# Mutating a nanobody against an Rrf2 family protein

The target is a bacterial Rrf2 family protein: MKISVRFTAAVHTLLCIRYFEKDMRVTSDFISASTGVNAVIIRKILLQLQKAGLVETAAGVGGSHLAQTADKITLLDVYNAINEGDEERDIFNFHPKPNPKCPVGRKIHLVLDDKLDDAQNAMKDSLSKTTIADLSKDI

The starting binder is a nanobody: EVQLVESGGGLVQTGGSLRLSCTASGSISRFDFMGWYRQVPGTQYELVAGIFSTGGIYYEDSVKGRFTISRDNAKNTLYLQMNSLKPEDTGMYYCAGFTPRLGGFSWGQGTQVTVSS

Predicted structure:
Amino acid sequence: MKISVRFTAAVHTLLCIRYFEKDMRVTSDFISASTGVNAVIIRKILLQLQKAGLVETAAGVGGSHLAQTADKITLLDVYNAINEGDEERDIFNFHPKPNPKCPVGRKIHLVLDDKLDDAQNAMKDSLSKTTIADLSKDI
Amino acid sequence: EVQLVESGGGLVQTGGSLRLSCTASGSISRFDFMGWYRQVPGTQYELVAGIFSTGGIYYEDSVKGRFTISRDNAKNTLYLQMNSLKPEDTGMYYCAGFTPRLGGFSWGQGTQVTVSS
């Protein structure tokens, strides 16, 4: 499974920004201390989130801020930001070259592709139902 | 509700040391995060040092190697040992704690640190 620690670290990063941005500059070093994730990785996550329009960095020596209100940032938005190039990040990868001379090999895509699409869409639908604001209510 | 009371500030010469204490009216183990903030006149509040319940520690770049944050859960006290003090360390220092309840910060009243040349 290629879903990396980066997804949960990215959610944690957004929660840090949400909770602390009004009280302090939320820097990659602060987030690194909170997450236990190396600051280099945190900076890469922040760049991905910024490219996706989820965070902004203040000019100069500033920290990060949410670019949208927390109630508009879904876990699906975070998933998509971290997994840029979503087609390369499908949960299921098909084995190459099923044998078309085998009755099973000939039809495996026909019978299975829709089921894999359904599973992936169900995961995305689930992630779309939870916002950063929802998570922060429970902390 | 937990109240925080800072002590240990004062006037000190450049190169000197101070130890700030922050005593809580209740258990500090319930805080997910505790930190020392300072306000230098004409600037925003800045987090100087922080300690997370998970053991993570943060220091602002200008104080790394000179300041040490620690906590004593048995005494419900957060400390900031400040060594090799510089005039730019002058400011009002606040103890803060983040509770596990909905985004709640508790703040102390502050203690003044003045570093003379």

Residues are numbered sequentially along each chain, not by an antibody scheme. The target site comprises helical residues R18, Y19, F20, K22, D23, D29, F30, A33 and S34, with loop residues M24, T27 and I139.

All structures and binding changes here are computed predictions, not laboratory observations. Each variant is made from and compared with the working design, the best so far.

## P100Y

What happens with P100Y in the binder's CDR3? The starting nanobody cannot be placed reliably on the target, so P100 has no contacts to describe.

The mutation is expected to help, and this variant becomes the working design. Y100 rests against the target's Y19, F20 and I139. Its ring probably gives the loop a broad hydrophobic contact that proline cannot supply.

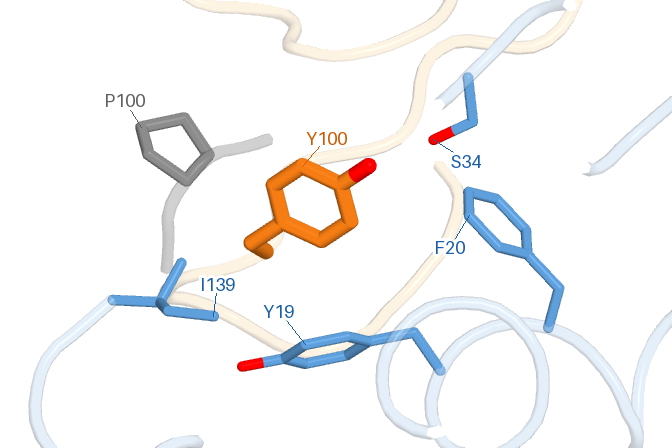
An overlay shows P100Y near target Y19, F20, S34 and I139, with the old side chain gray, the new one orange and target residues blue. Here and below, any dashes link polar atoms that lie close in one sampled model; the discussion ignores those that don't recur across predictions.

## R30S and G104E

What about R30S in CDR1 with G104E in CDR3? Neither original residue touches the target consistently.

Together they are expected to help, and both join the working design. The new side chains make no lasting contact either, so contacts do not explain the gain, and neither mutation can claim it alone.

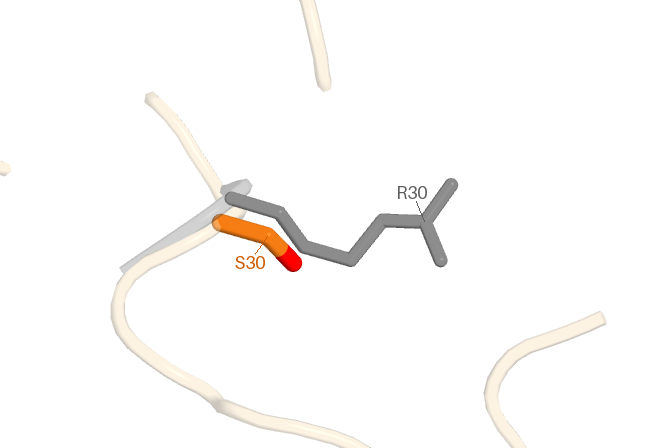
R30S is shown, with no target residue near enough to draw.

## F52Y and Y58N

How does CDR2 respond to F52Y and Y58N? F52 sits against the target's F20, F30, A33 and S34, while Y58 lies on its D29 and F30.

The pair is expected to hurt greatly, leaving no dependable pose. A hydroxyl at 52 may fit poorly in mostly nonpolar surroundings, and asparagine gives up the ring at 58. Either could be responsible.

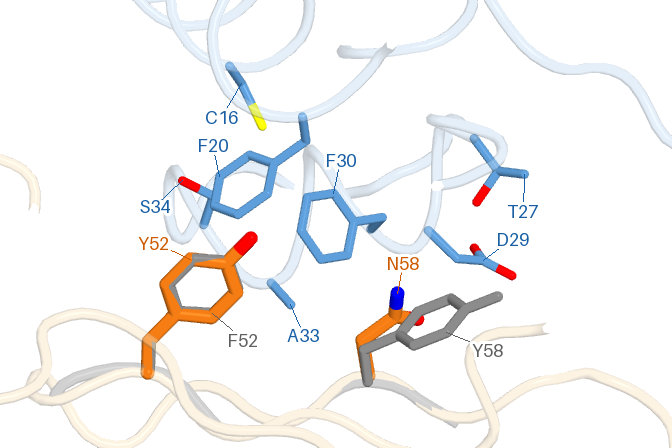
An overlay shows F52Y and Y58N near target F20, D29, F30, A33 and S34.

## F52Q, Y58N and Y100F

What if F52Q and Y58N accompany Y100F? The two CDR2 rings share the target's F30, and Y100 meets its Y19, F20 and I139.

We expect this variant to hurt badly, and its placement is uncertain. Losing both CDR2 rings seems a likelier cause than losing the hydroxyl at 100, though the effects are not separated.

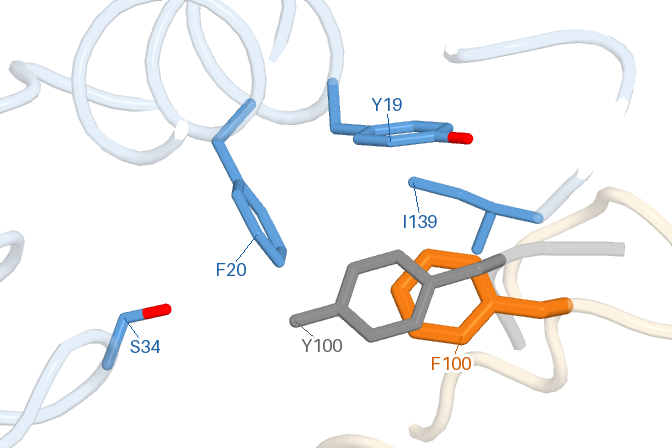
An overlay shows Y100F near target Y19, F20, S34 and I139.

## G56A, Y58F and Y100W

Where do G56A, Y58F and Y100W lead? In CDR2, G56 grazes the target's A33 and Y58 covers its D29 and F30, while Y100 lies by target Y19, F20 and I139.

The combination is expected to hurt severely, with no trustworthy pose. Although 58 and 100 stay aromatic, the missing hydroxyl, the larger tryptophan or the loss of glycine's flexibility could each spoil the fit.

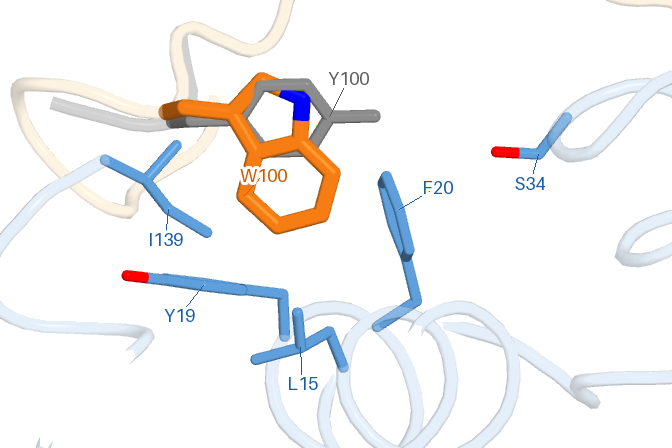
Y100W is shown near target L15, Y19, F20, S34 and I139.

## F105L

What does F105L do in CDR3? The phenylalanine touches the target's F20 and D23.

It is expected to make little difference, and the working design stays unchanged. L105 keeps the contact with target D23 but loses F20, suggesting that this ring is dispensable.

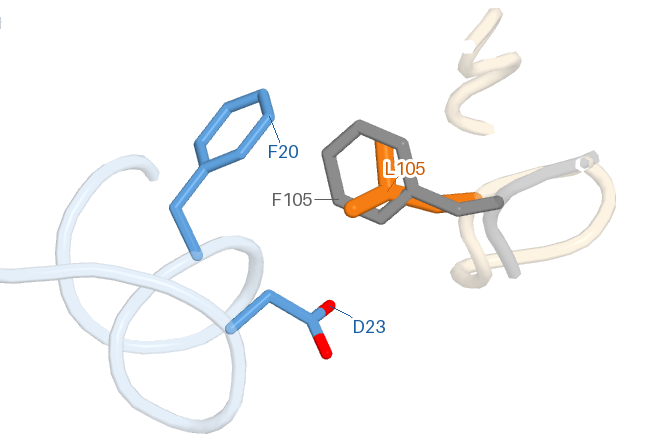
F105L is shown beside target F20 and D23.

## F98R, L102R and G103D

How does CDR3 take F98R, L102R and G103D? F98 leans on the target's Y19 and F20, whereas L102 and G103 have no regular partner.

These mutations are expected to hurt considerably, and no clear pose remains. Putting a charge against the target's two rings is a plausible cause, but we cannot divide the blame.

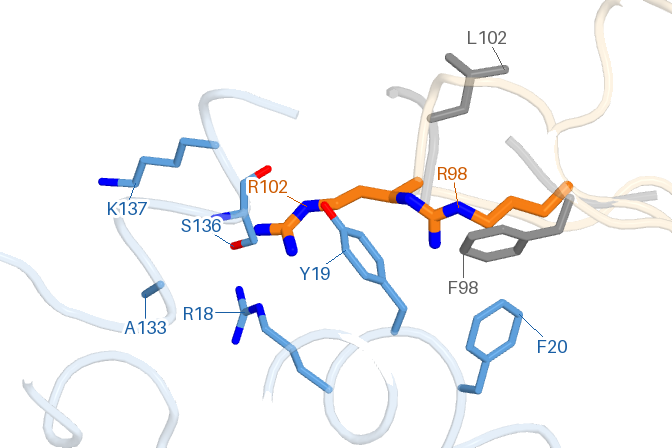
An overlay shows F98R and L102R near target R18, Y19, F20, A133, S136 and K137.

## G56V, I57T and F105K

What follows from G56V, I57T and F105K? G56 and I57 in CDR2 only brush the target's A33, and F105 meets its F20 and D23.

Expect this variant to hurt greatly: it has no reliable placement. Valine may strain the loop at 56, or lysine may be too polar at 105 despite the target's nearby D23.

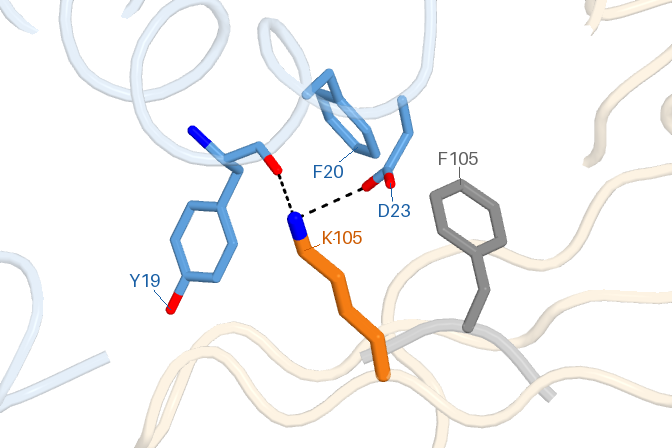
F105K is shown near target Y19, F20 and D23.

## F98L

What is the effect of F98L alone? This CDR3 ring contacts the target's Y19 and F20.

The mutation is expected to hurt sharply, and the pose becomes uncertain. Leucine is still hydrophobic, so the position probably needs phenylalanine's size and flat face.

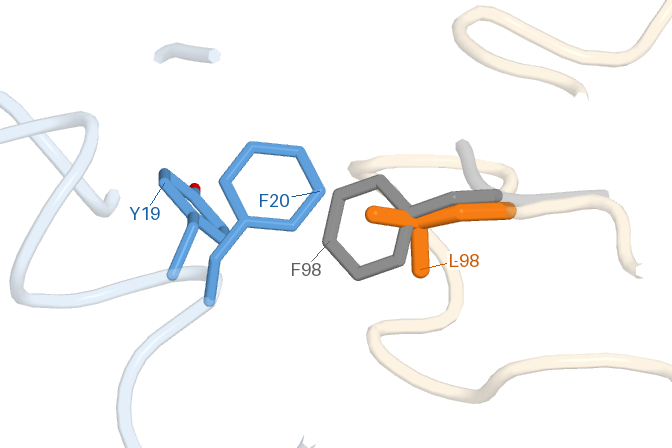
F98L is shown beside target Y19 and F20.

## Y58R, F98Y and Y100E

How do Y58R, F98Y and Y100E fare? Y58 lies on the target's D29 and F30, both CDR3 rings meet its Y19 and F20, and Y100 also reaches its I139.

They are expected to hurt, and the nanobody adopts a different pose. R58 now lies against target Y19, hydrogen-bonds to its backbone and forms a salt bridge with target D23. Y98 moves to the target's M24 and F30, and E100 pairs with its R25. These new interactions apparently fail to repay the loss of the earlier aromatic arrangement.

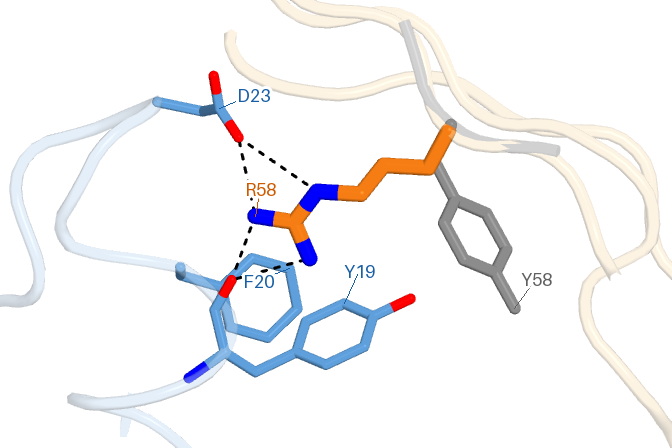
An overlay shows Y58R near target Y19, F20 and D23.

## R101K, G103D and F105L

What comes of R101K, G103D and F105L in CDR3? R101 and G103 have no consistent target contact, while F105 touches target F20 and D23.

This variant is expected to help greatly and becomes the working design. D103 forms a salt bridge with the target's R18 and rests against its Y19. K101 has no steady partner, and L105 retains only target D23.

Since F105L alone changed little, the new charge pair is the likeliest explanation, though G103D is never tested by itself. Its earlier appearance alongside F98R and L102R shows how companion mutations may mask a useful one.

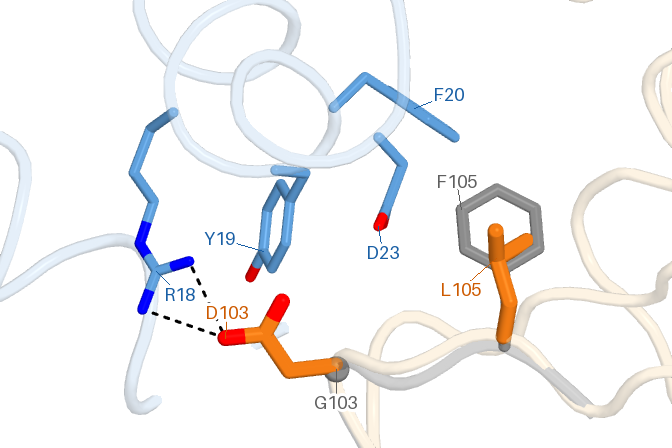
F105L and G103D are shown near target R18, Y19, F20 and D23.

## F33T

What does F33T do in CDR1? The binder's F33 contacts the target's F20 and F30.

It is expected to hurt badly, leaving no convincing pose. Threonine is probably too small and polar to span both target rings.

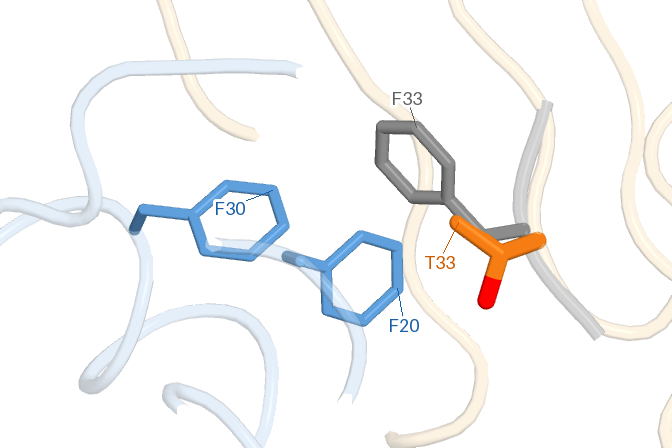
An overlay shows F33T beside target F20 and F30.

## L105H

How does L105H behave? This CDR3 leucine sits against the target's D23.

Histidine is expected to hurt substantially, and the placement becomes unreliable. The D23 contact does not explain why. With phenylalanine and leucine tolerated, and both the histidine and lysine variants faring poorly, the position seems to prefer a nonpolar side chain.

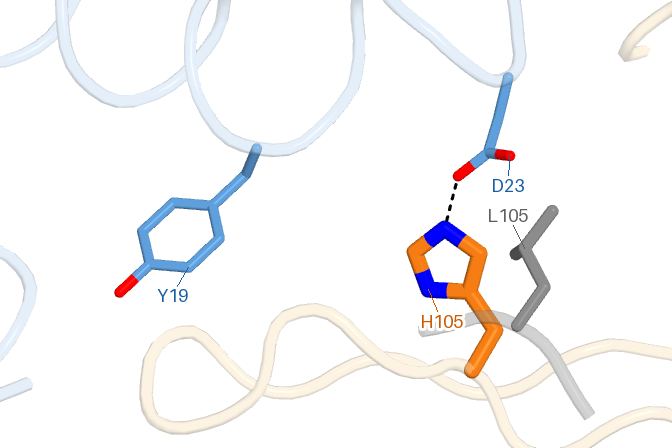
L105H is shown near target Y19 and D23.

## F52G

What happens with F52G? This CDR2 ring meets the target's F20, F30, A33 and S34.

The change is expected to hurt greatly, with no settled pose. Removing the side chain probably leaves a gap in the interface. The tyrosine and glutamine variants, though carrying other mutations, also fit a preference for a nonpolar ring.

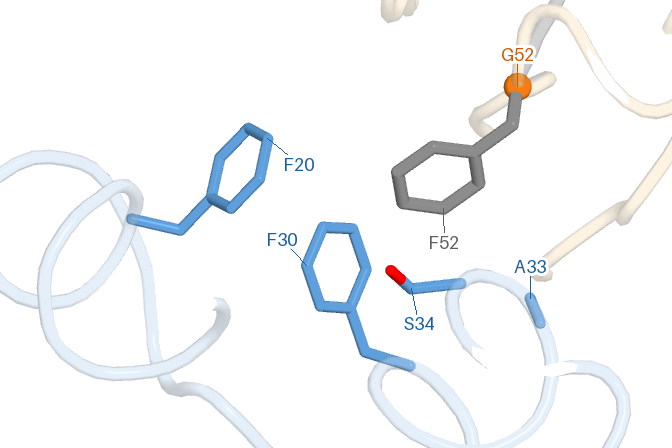
An overlay shows F52G near target F20, F30, A33 and S34.

## Y58K

What about Y58K in CDR2? The tyrosine lies across the target's D29 and F30.

We expect it to hurt severely, and no dependable pose emerges. Lysine could in principle pair with target D29, but probably cannot replace tyrosine's fit across both residues. Every variant altering 58 fares worse, although only this one isolates the position.

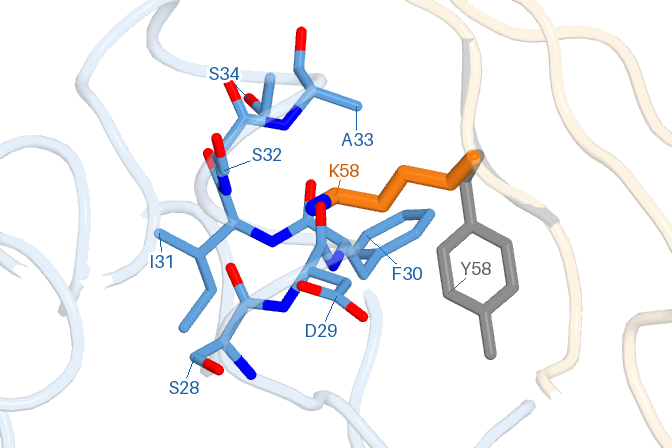
An overlay shows Y58K near target residues S28 through S34, including D29 and F30.

## The resulting design

The best design carries R30S, P100Y, R101K, G103D, G104E and F105L: EVQLVESGGGLVQTGGSLRLSCTASGSISSFDFMGWYRQVPGTQYELVAGIFSTGGIYYEDSVKGRFTISRDNAKNTLYLQMNSLKPEDTGMYYCAGFTYKLDELSWGQGTQVTVSS

It is predicted to bind far better than the starting nanobody, with a confidently modelled interface.

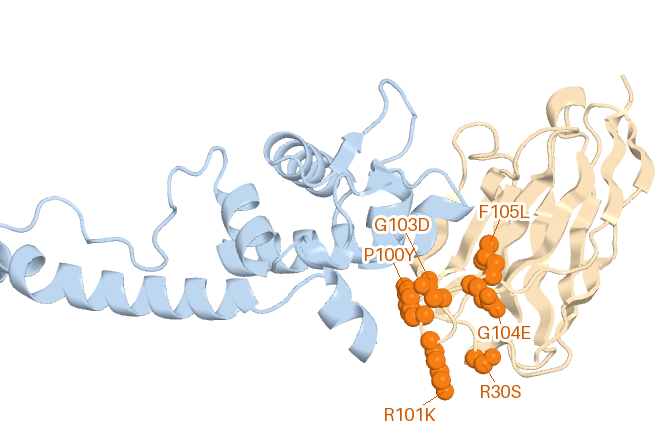
The complex is shown with the target pale blue, the binder pale orange and the mutated side chains as orange spheres.

## What this target wants

The predictions favor aromatic side chains around the target's Y19, F20 and F30: phenylalanine at binder positions 33, 52 and 98, and tyrosine at 58 and 100. Around that core, they favor aspartate at binder 103 to pair with target R18, and a nonpolar residue at 105.

In the modelled framework, binder L47 contacts target M24 and F30. Binder K64 forms a salt bridge with target D29, while binder D61 brings a like charge close to it. These framework positions remain untested.

The predictions argue against shrinking the core rings, trading them for charges even when an opposite charge is nearby, or placing a polar side chain at binder position 105.